Designing a nanobody against a HicB family protein from Tannerella

The site on this target, a HicB family protein from Tannerella, joins two kinds of surface. Its strands carry broad aromatic side chains beside a run of glycines, while a neighboring helix mixes aliphatic groups with acidic and amide ones. A binder must cover the nonpolar parts without leaving buried polar groups short of hydrogen-bond partners.

The target sequence, which may be one domain of the protein, is: MTQIEIILERSKDFWWAYSTNVEGINGGGETEEAARREVLQCIELQKELGNLSAHETYKPVFHYAAVELCAY

The starting nanobody (VHH) is: EVQLVESGGGVVQPGGSLRLSCAASGFISRSYILSWVRQAPGKGPEWVSSINLITDSTLYADSVKGRFTISRDNSKNTLYLQMNSLRPEDTALYYCAKEKVGRGGYDYSSQGTLVTVSS

Structure prediction before any mutation:
């Protein structure tokens, strides 16, 4: 089982989800749930594209950004 | 490394339209998010719109929803921003960026293209 580290970050108008250890694993949405869903979709699509192994189990591990940044 | 080149800026009257282009000089993996970001004189960068090249999802800042449309043409390796109903507050230097990592983590490749909205 391979862990994919994902940061959830609240911005002024939306949420971002992005991996810190696997390139190309990203998502976003107007809600936290939408951002989570898109990053999970992204993992599955990357398996279909051959960039991640289709035979391996990947465990997404979500973290909230440690420091809240004010919108600029 | 992929270079991004913006074009299409100019001077328009309020209510006008412009279409910005962002051409990539090389291969862009579908694993990237592409964004438009703008910076008005004397202000910090402001995110405008993004498209996820894997899922084709689009997102817009509330300030531009309903007026701006992000799109792409993979055959030309080009990102577009269609800007309608332009307002003076849309005046800014517009640039495209790849891979979003928080609000300050965009990978900028050029100086951008200037949009001026004034009477």
């Amino acid at each position: 089982m391979t862990q994919i580290e994902i940061i959830l970050e609240r911005s002024k108008d939306f949420w971002w989800a992005y991996s810190t250890n696997v390139e190309g694993i990203n998502g976003g949405g107007e809600t936290e749930e939408a951002a989570r869903r898109e990053v999970l979709q992204c993992i599955e699509l990357q398996k279909e594209l051959g960039n991640l192994s289709a035979h391996e189990t990947y465990k997404p591990v979500f973290h909230y950004a440690a420091v809240e940044l004010c919108a600029y | 490394e992929v270079q991004l080149v913006e074009s299409g800026g100019g001077v328009v009257q309020p209510g006008g339209s412009l279409r910005l282009s962002c051409a990539a000089s090389g291969f862009i993996s579908r694993s990237y998010i592409l964004s438009w970001v703008r910076q008005a004189p004397g202000k910090g960068p402001e995110w405008v719109s993004s498209i996820n090249l894997i899922t084709d999802s689009t997102l817009y800042a509330d300030s531009v929803k309903g007026r701006f449309t992000i799109s792409r043409d993979n055959s030309k390796n080009t990102l577009y921003l269609q800007m309608n109903s332009l307002r003076p507050e849309d005046t800014a230097l517009y640039y495209c960026a790849k891979e979003k990592v928080g609000r300050g983590g965009y990978d900028y490749s050029s100086q951008g293209t200037l949009v001026t909205v004034s009477s």

Residues are numbered sequentially along each chain, not by an antibody scheme, and CDR1, CDR2 and CDR3 are the nanobody's variable loops. Every structure and every effect on binding described here comes from computation, not from experiment. Each trial alters the baseline, the best design so far. The first baseline is the starting nanobody, which the calculation cannot place reliably on the target.

Trial 1. Ile33Pro/Leu59Gly is predicted to bind more weakly than the baseline. Proline constrains the backbone at the end of CDR1, and glycine removes a nonpolar side chain just after CDR2. Neither design has a dependable pose, so contacts cannot explain the result, and the pair is discarded.

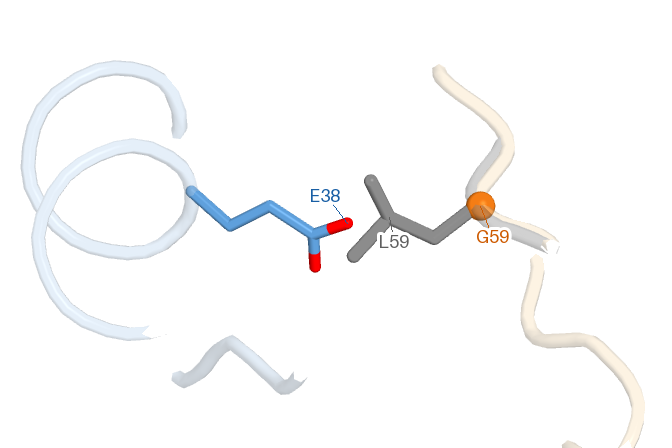
Leu59Gly near target Glu38, with the old binder laid onto the new pose; close-ups show the old side chain in gray, the new one in orange and target residues in blue. Here and below, any dashes link polar atoms that lie close in one sampled model; the description keeps to bonds found in a majority of the models.

Trial 2. With Ser31Arg, predicted affinity decreases. A small hydroxyl side chain in CDR1 becomes long and positively charged. The target has many acidic residues, but no settled arrangement emerges in which to identify a partner for the arginine.

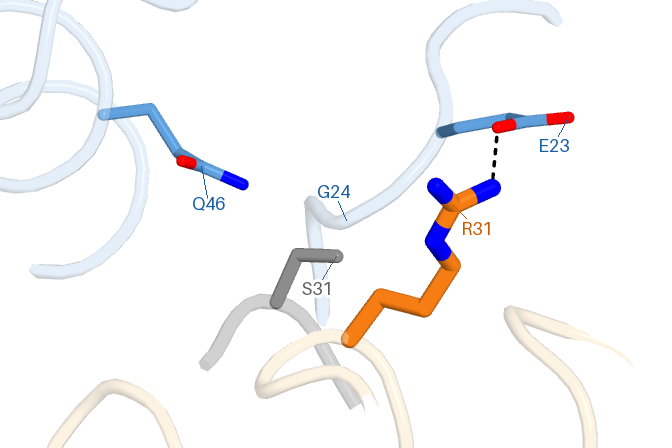
Ser31Arg with target Glu23, Gly24 and Gln46.

Trial 3. Arg103Leu is disfavored by the calculation. It exchanges a positive charge in CDR3 for a branched hydrocarbon. The binder's placement is uncertain both before and after, so the loss cannot be traced to a particular interaction.

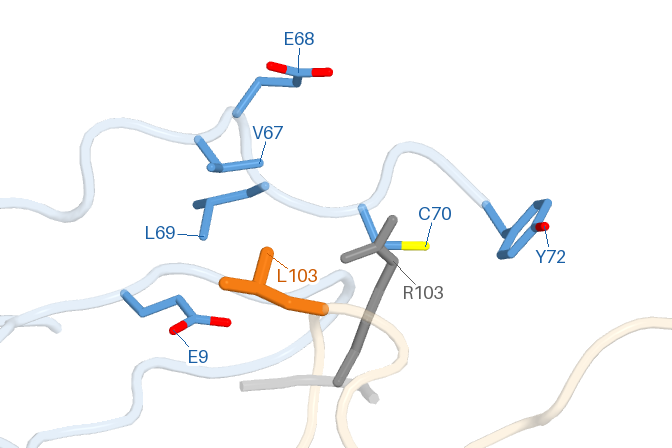
Arg103Leu with target Glu9, Val67, Glu68, Leu69, Cys70 and Tyr72.

Trial 4. The pair Ile54Tyr/Gly102His is predicted to bind worse. Both substitutions introduce rings, one in CDR2 and one at a flexible point in CDR3. The added bulk yields no well-defined complex, and the two effects cannot be separated.

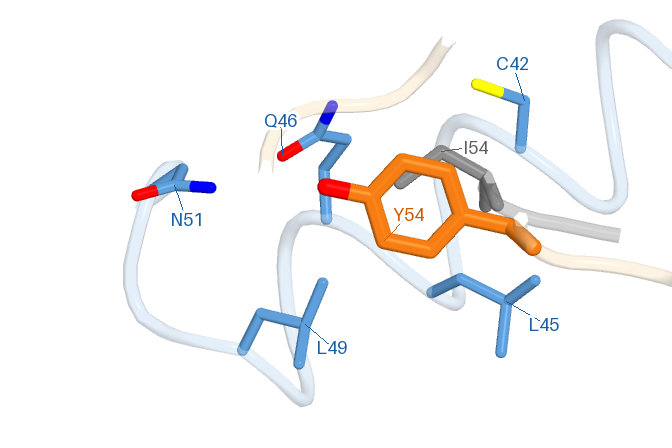
Ile54Tyr with target Cys42, Leu45, Gln46, Leu49 and Asn51.

Trial 5. Arg103Phe lowers predicted affinity. Like leucine, phenylalanine makes this CDR3 position nonpolar and leaves the pose unresolved. Hydrophobicity here is apparently not enough to anchor the starting design.

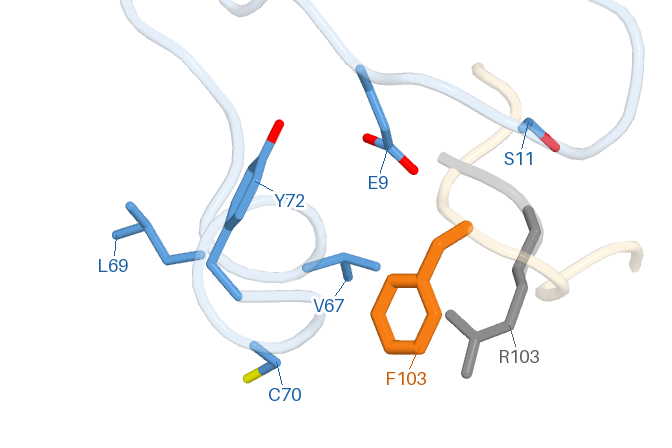
Arg103Phe with target Glu9, Ser11, Val67, Leu69, Cys70 and Tyr72.

Trial 6. The calculation disfavors Ser31Tyr. Tyrosine keeps a hydroxyl in CDR1 but holds it much farther from the backbone, on an aromatic ring. There are no trustworthy contacts to compare for either residue.

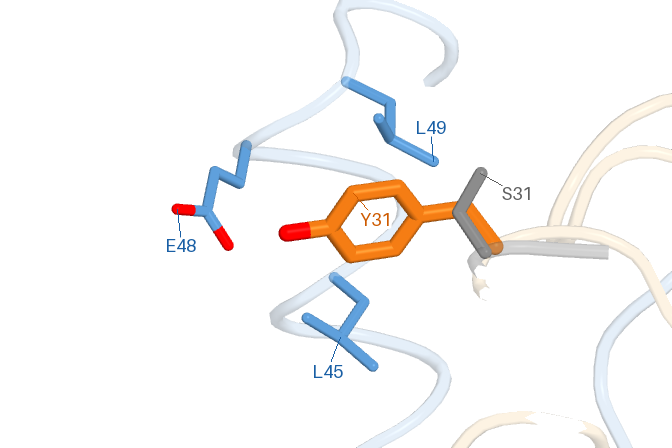
Ser31Tyr with target Leu45, Glu48 and Leu49, the old binder superimposed on the new pose.

Trial 7. Asn52Arg is predicted to bind more weakly. A compact CDR2 amide, able both to donate and to accept hydrogen bonds, gives way to a long cation that only donates. With the orientation still uncertain, it is unclear whether size, charge or hydrogen bonding is responsible.

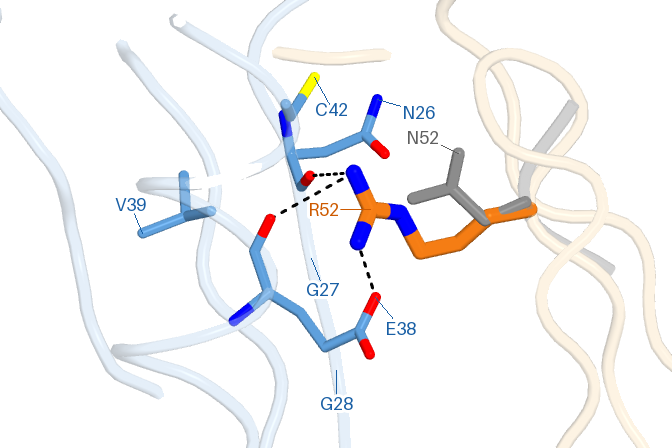
Asn52Arg with target Asn26, Gly27, Gly28, Glu38, Val39 and Cys42.

Trial 8. For Ser31Glu, predicted affinity decreases, and again the binder finds no definite position. Acidic, basic and aromatic replacements have now all been disfavored here. Each is larger than serine, which suggests, without structural proof, a preference for a small residue.

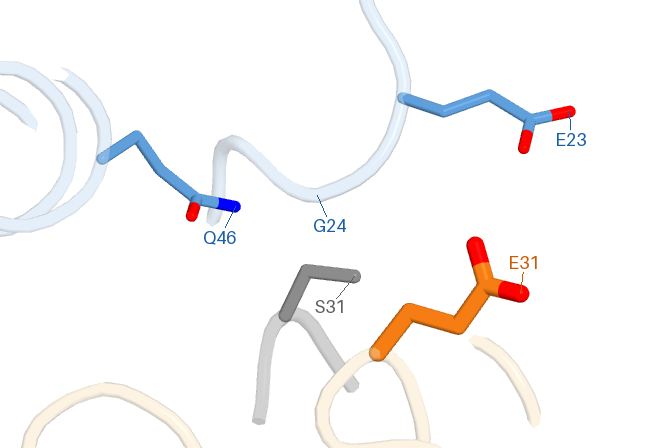
Ser31Glu with target Glu23, Gly24 and Gln46.

Trial 9. Arg103Met is predicted to bind worse. Methionine preserves much of arginine's length and flexibility but lacks its charge, as do leucine and phenylalanine. The charged group may therefore be useful, although no reliable complex shows how.

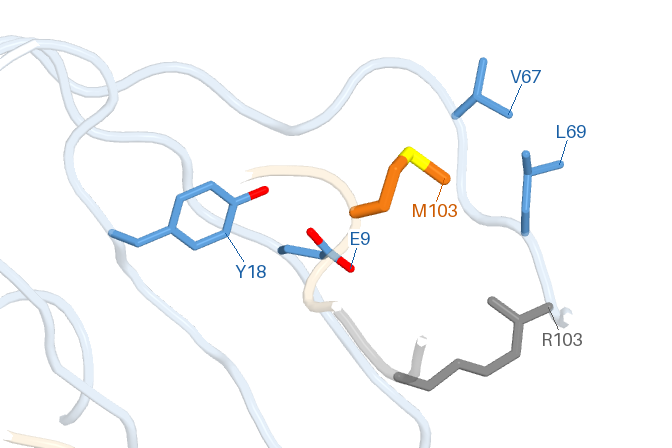
Arg103Met with target Glu9, Tyr18, Val67 and Leu69, the old binder laid onto the new pose.

Trial 10. Tyr32Ser/Ile54Trp is disfavored by the calculation. CDR1 loses an aromatic ring while CDR2 gains a larger one. The mode of binding remains undefined, and neither substitution can be blamed alone.

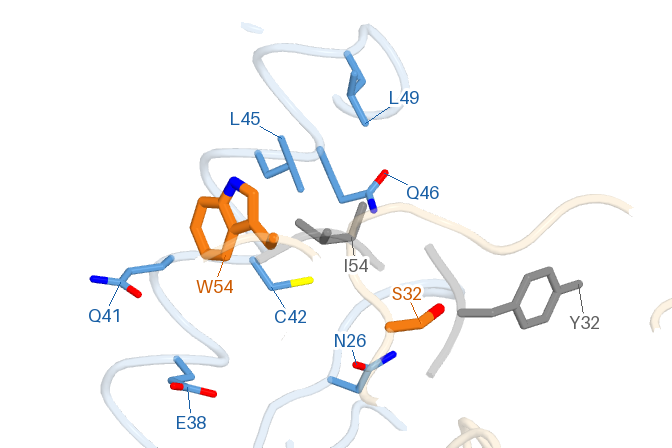
Tyr32Ser/Ile54Trp with target Asn26, Glu38, Gln41, Cys42, Leu45, Gln46 and Leu49.

Trial 11. Lys100Phe decreases predicted affinity. A phenyl ring replacing a charge in CDR3 could in principle pack against the target's aromatic residues, but no credible pose supports such packing or accounts for the decrease.

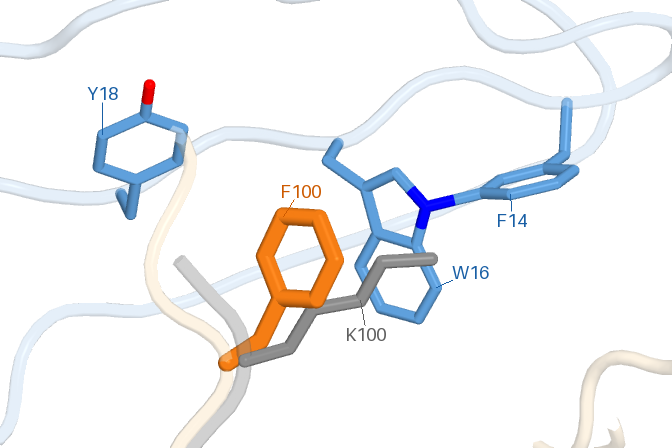
Lys100Phe with target Phe14, Trp16 and Tyr18.

Trial 12. Ile54Pro is predicted to bind more weakly. Proline shortens the nonpolar reach of this CDR2 position and removes its backbone NH, though the placement is too doubtful to tell whether either matters. No substitution has been kept, and the starting nanobody remains the baseline.

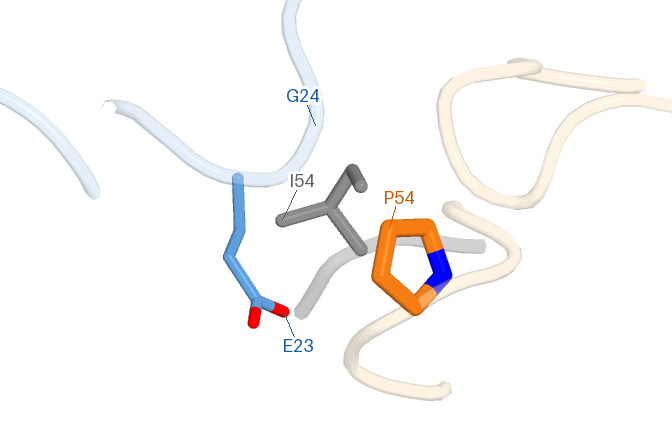
Ile54Pro with target Glu23 and Gly24, the old binder superimposed on the new pose.

Trial 13. Ile54Leu/Ser57Gly is predicted to bind more tightly. A defined pose now appears, in which binder Leu54 rests against Cys42, Leu45 and Gln46 of the target helix, while Gly57, also in CDR2, only grazes target Glu38. Leucine branches one carbon farther from the backbone than isoleucine and may fit the helix surface better; glycine may make room or let the loop bend. The trial does not separate these possibilities, and both substitutions enter the baseline.

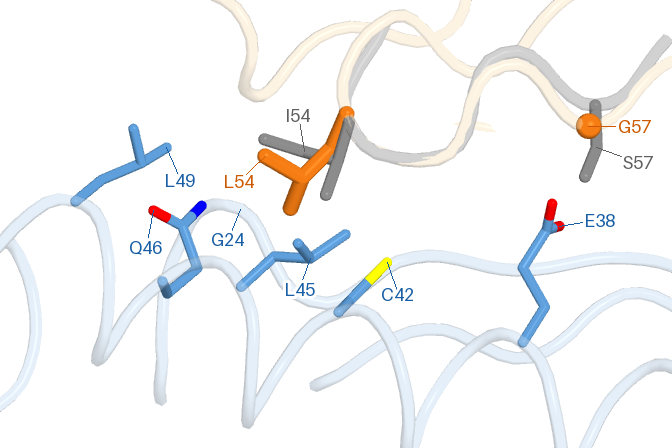
Ile54Leu/Ser57Gly with target Gly24, Glu38, Cys42, Leu45, Gln46 and Leu49.

Trial 14. With Tyr106Arg, predicted affinity increases. The CDR3 tyrosine makes no persistent contact with the target, whereas arginine forms a hydrogen bond to the backbone of target Ala71 and lies against the terminal Tyr72. Binder framework residues Val37, Pro45 and Trp47 also gain contact with that ring. A long side chain tipped with hydrogen-bond donors plausibly helps hold the target's tail against the nanobody. Arg106 is carried forward.

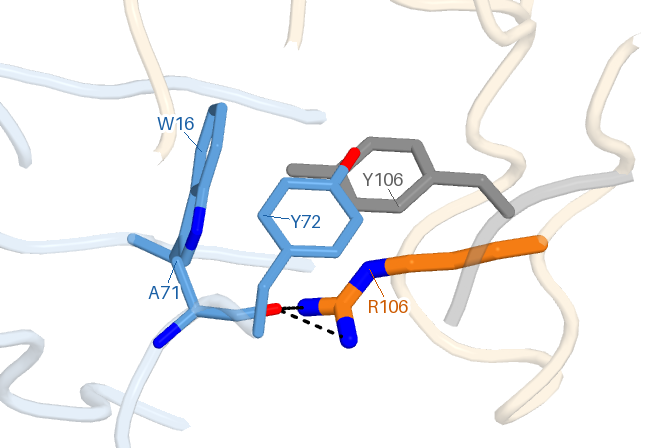
Tyr106Arg with target Trp16, Ala71 and Tyr72.

Trial 15. Thr55His is predicted to bind far more weakly. In the baseline, this CDR2 threonine forms a hydrogen bond to target Glu38 and fits against Glu38, Gln41 and Leu45 along the helix. With histidine, the binder can no longer be placed reliably. Threonine offers a hydroxyl and a methyl group in little space, a combination that suits this mixed surface and that the larger imidazole probably cannot reproduce. Thr55 stays.

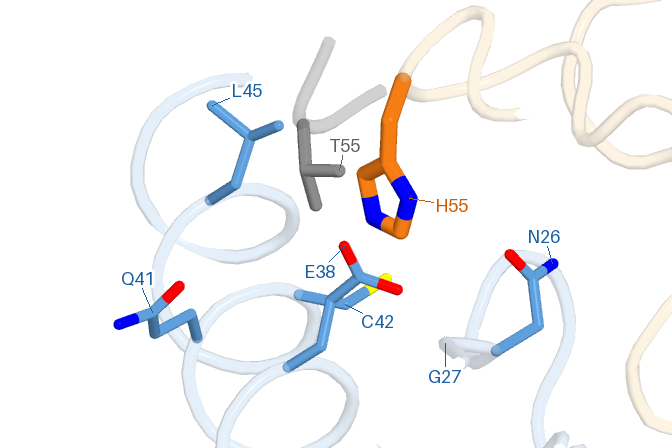
Thr55His with target Asn26, Gly27, Glu38, Gln41, Cys42 and Leu45.

Trial 16. Leu54Ala is strongly disfavored by the calculation. A methyl group replaces the side chain that covers target Cys42, Leu45 and Gln46, and the defined pose disappears even though binder Gly57 is still present. The leucine's packing thus appears to anchor CDR2, although this does not show how much Gly57 contributes in trial 13. The baseline keeps Leu54.

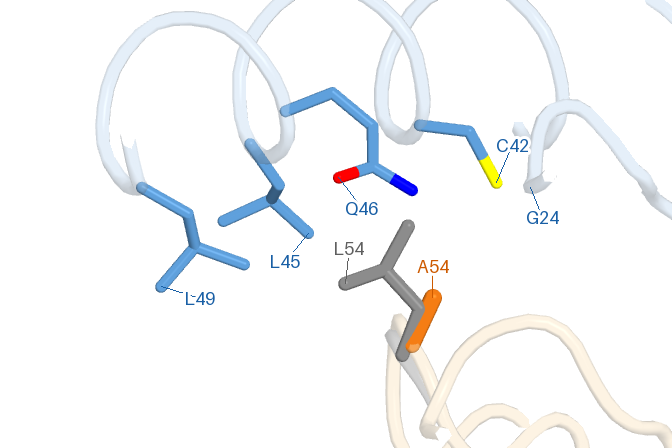
Leu54Ala with target Gly24, Cys42, Leu45, Gln46 and Leu49, the variant laid onto the earlier design's pose.

Trial 17. Ile33Gly causes a large decrease in predicted affinity. The isoleucine sits against Trp16 and Asn26 on the target's strands, while glycine keeps no lasting contact. The binder also shifts, losing the packing of its Leu59 against target Phe14 and the salt bridge from its Lys100 to target Glu23. Ile33 is retained; its nonpolar bulk seems to help set the orientation on which other contacts depend.

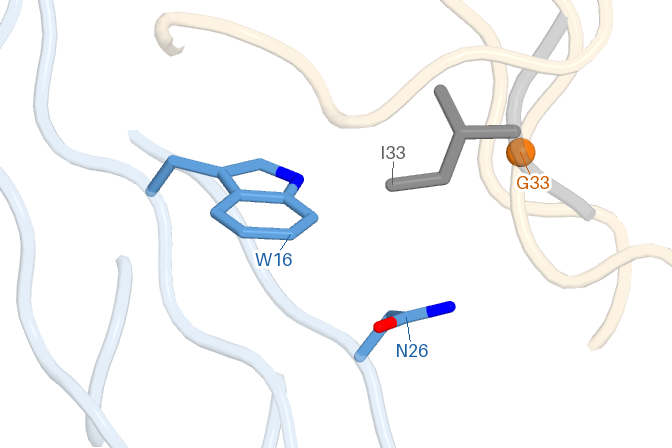
Ile33Gly with target Trp16 and Asn26.

Trial 18. Val101Leu is predicted to bind better. In CDR3, valine touches only target Tyr18, whereas leucine, one carbon longer, also reaches Trp16 and Asn26. Elsewhere, binder Ser31 gains contact with target Gly24 and a hydrogen bond to Gln46, and binder Ile33 meets target Gly27. Binder Val37, Pro45 and Trp47 lose their contacts with target Tyr72. Fuller coverage of the strands probably outweighs that loss at the tail, and Leu101 is kept.

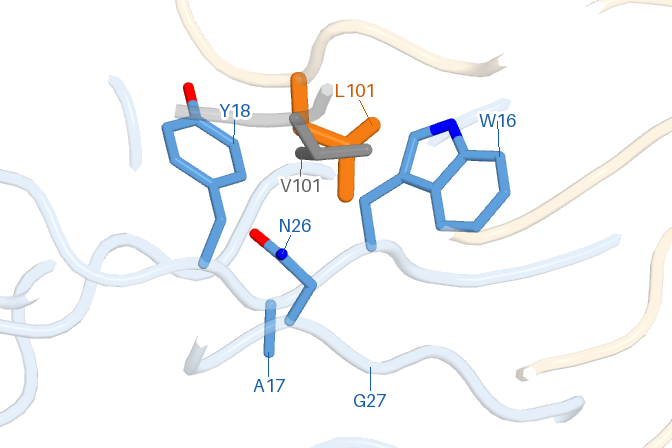
Val101Leu with target Trp16, Ala17, Tyr18, Asn26 and Gly27.

The best design overall carries Ile54Leu/Ser57Gly/Val101Leu/Tyr106Arg and is predicted to bind far more tightly than the starting nanobody. Its interface is modelled with moderate confidence.

Its sequence is: EVQLVESGGGVVQPGGSLRLSCAASGFISRSYILSWVRQAPGKGPEWVSSINLLTDGTLYADSVKGRFTISRDNSKNTLYLQMNSLRPEDTALYYCAKEKLGRGGRDYSSQGTLVTVSS

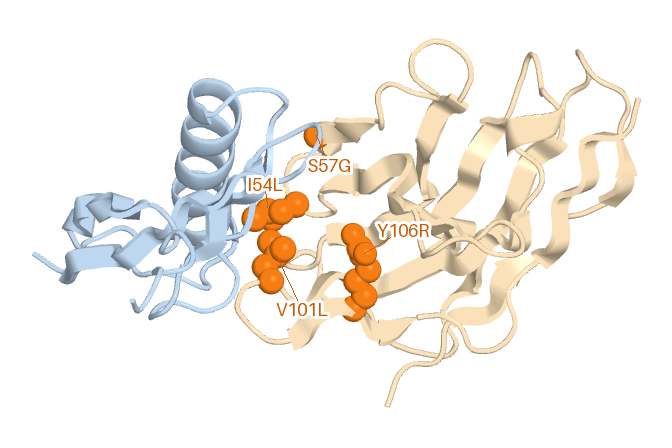
The whole final complex, with the target in pale blue, the binder in pale orange and the side chains that differ from the start as orange spheres.

The predictions favor a binder that grips the helix and the strands together, using medium-sized aliphatic side chains flanked by small polar ones. On the helix, they favor leucine at binder position 54 against target Cys42, Leu45 and Gln46, accompanied by glycine at 57. Binder Asn52 and Thr55 supply compact hydrogen-bonding groups for target Glu38. On the strands, binder Ile33 and Leu101 share target Trp16 and Asn26, with Leu101 extending to Tyr18. The binder's small Ser31 links the two surfaces through hydrogen bonds to target Asn26 and Gln46.

Around this core, binder Trp47 and Leu59 cover target Phe14, and binder Lys65 forms a salt bridge with target Glu30, though none of these is tested alone. Binder Asp62 makes a backbone hydrogen bond with target Asp13 but also brings like charges close. Arginine at 106 is favored when introduced, yet it is not among the final design's main contacts, so the target's tail is a less certain foothold.

The predictions argue most strongly against trimming the side chains at binder positions 33 and 54 or placing histidine at 55. Less securely, because those designs lack a defined pose, they disfavor larger residues at 31, arginine at 52, proline at 54, and nonpolar replacements for Lys100 and Arg103. Aromatic residues at 54 are disfavored too, but are tested only alongside other substitutions. In these models, the target rewards side chains of fitting length and shape more than added bulk or hydrophobicity alone.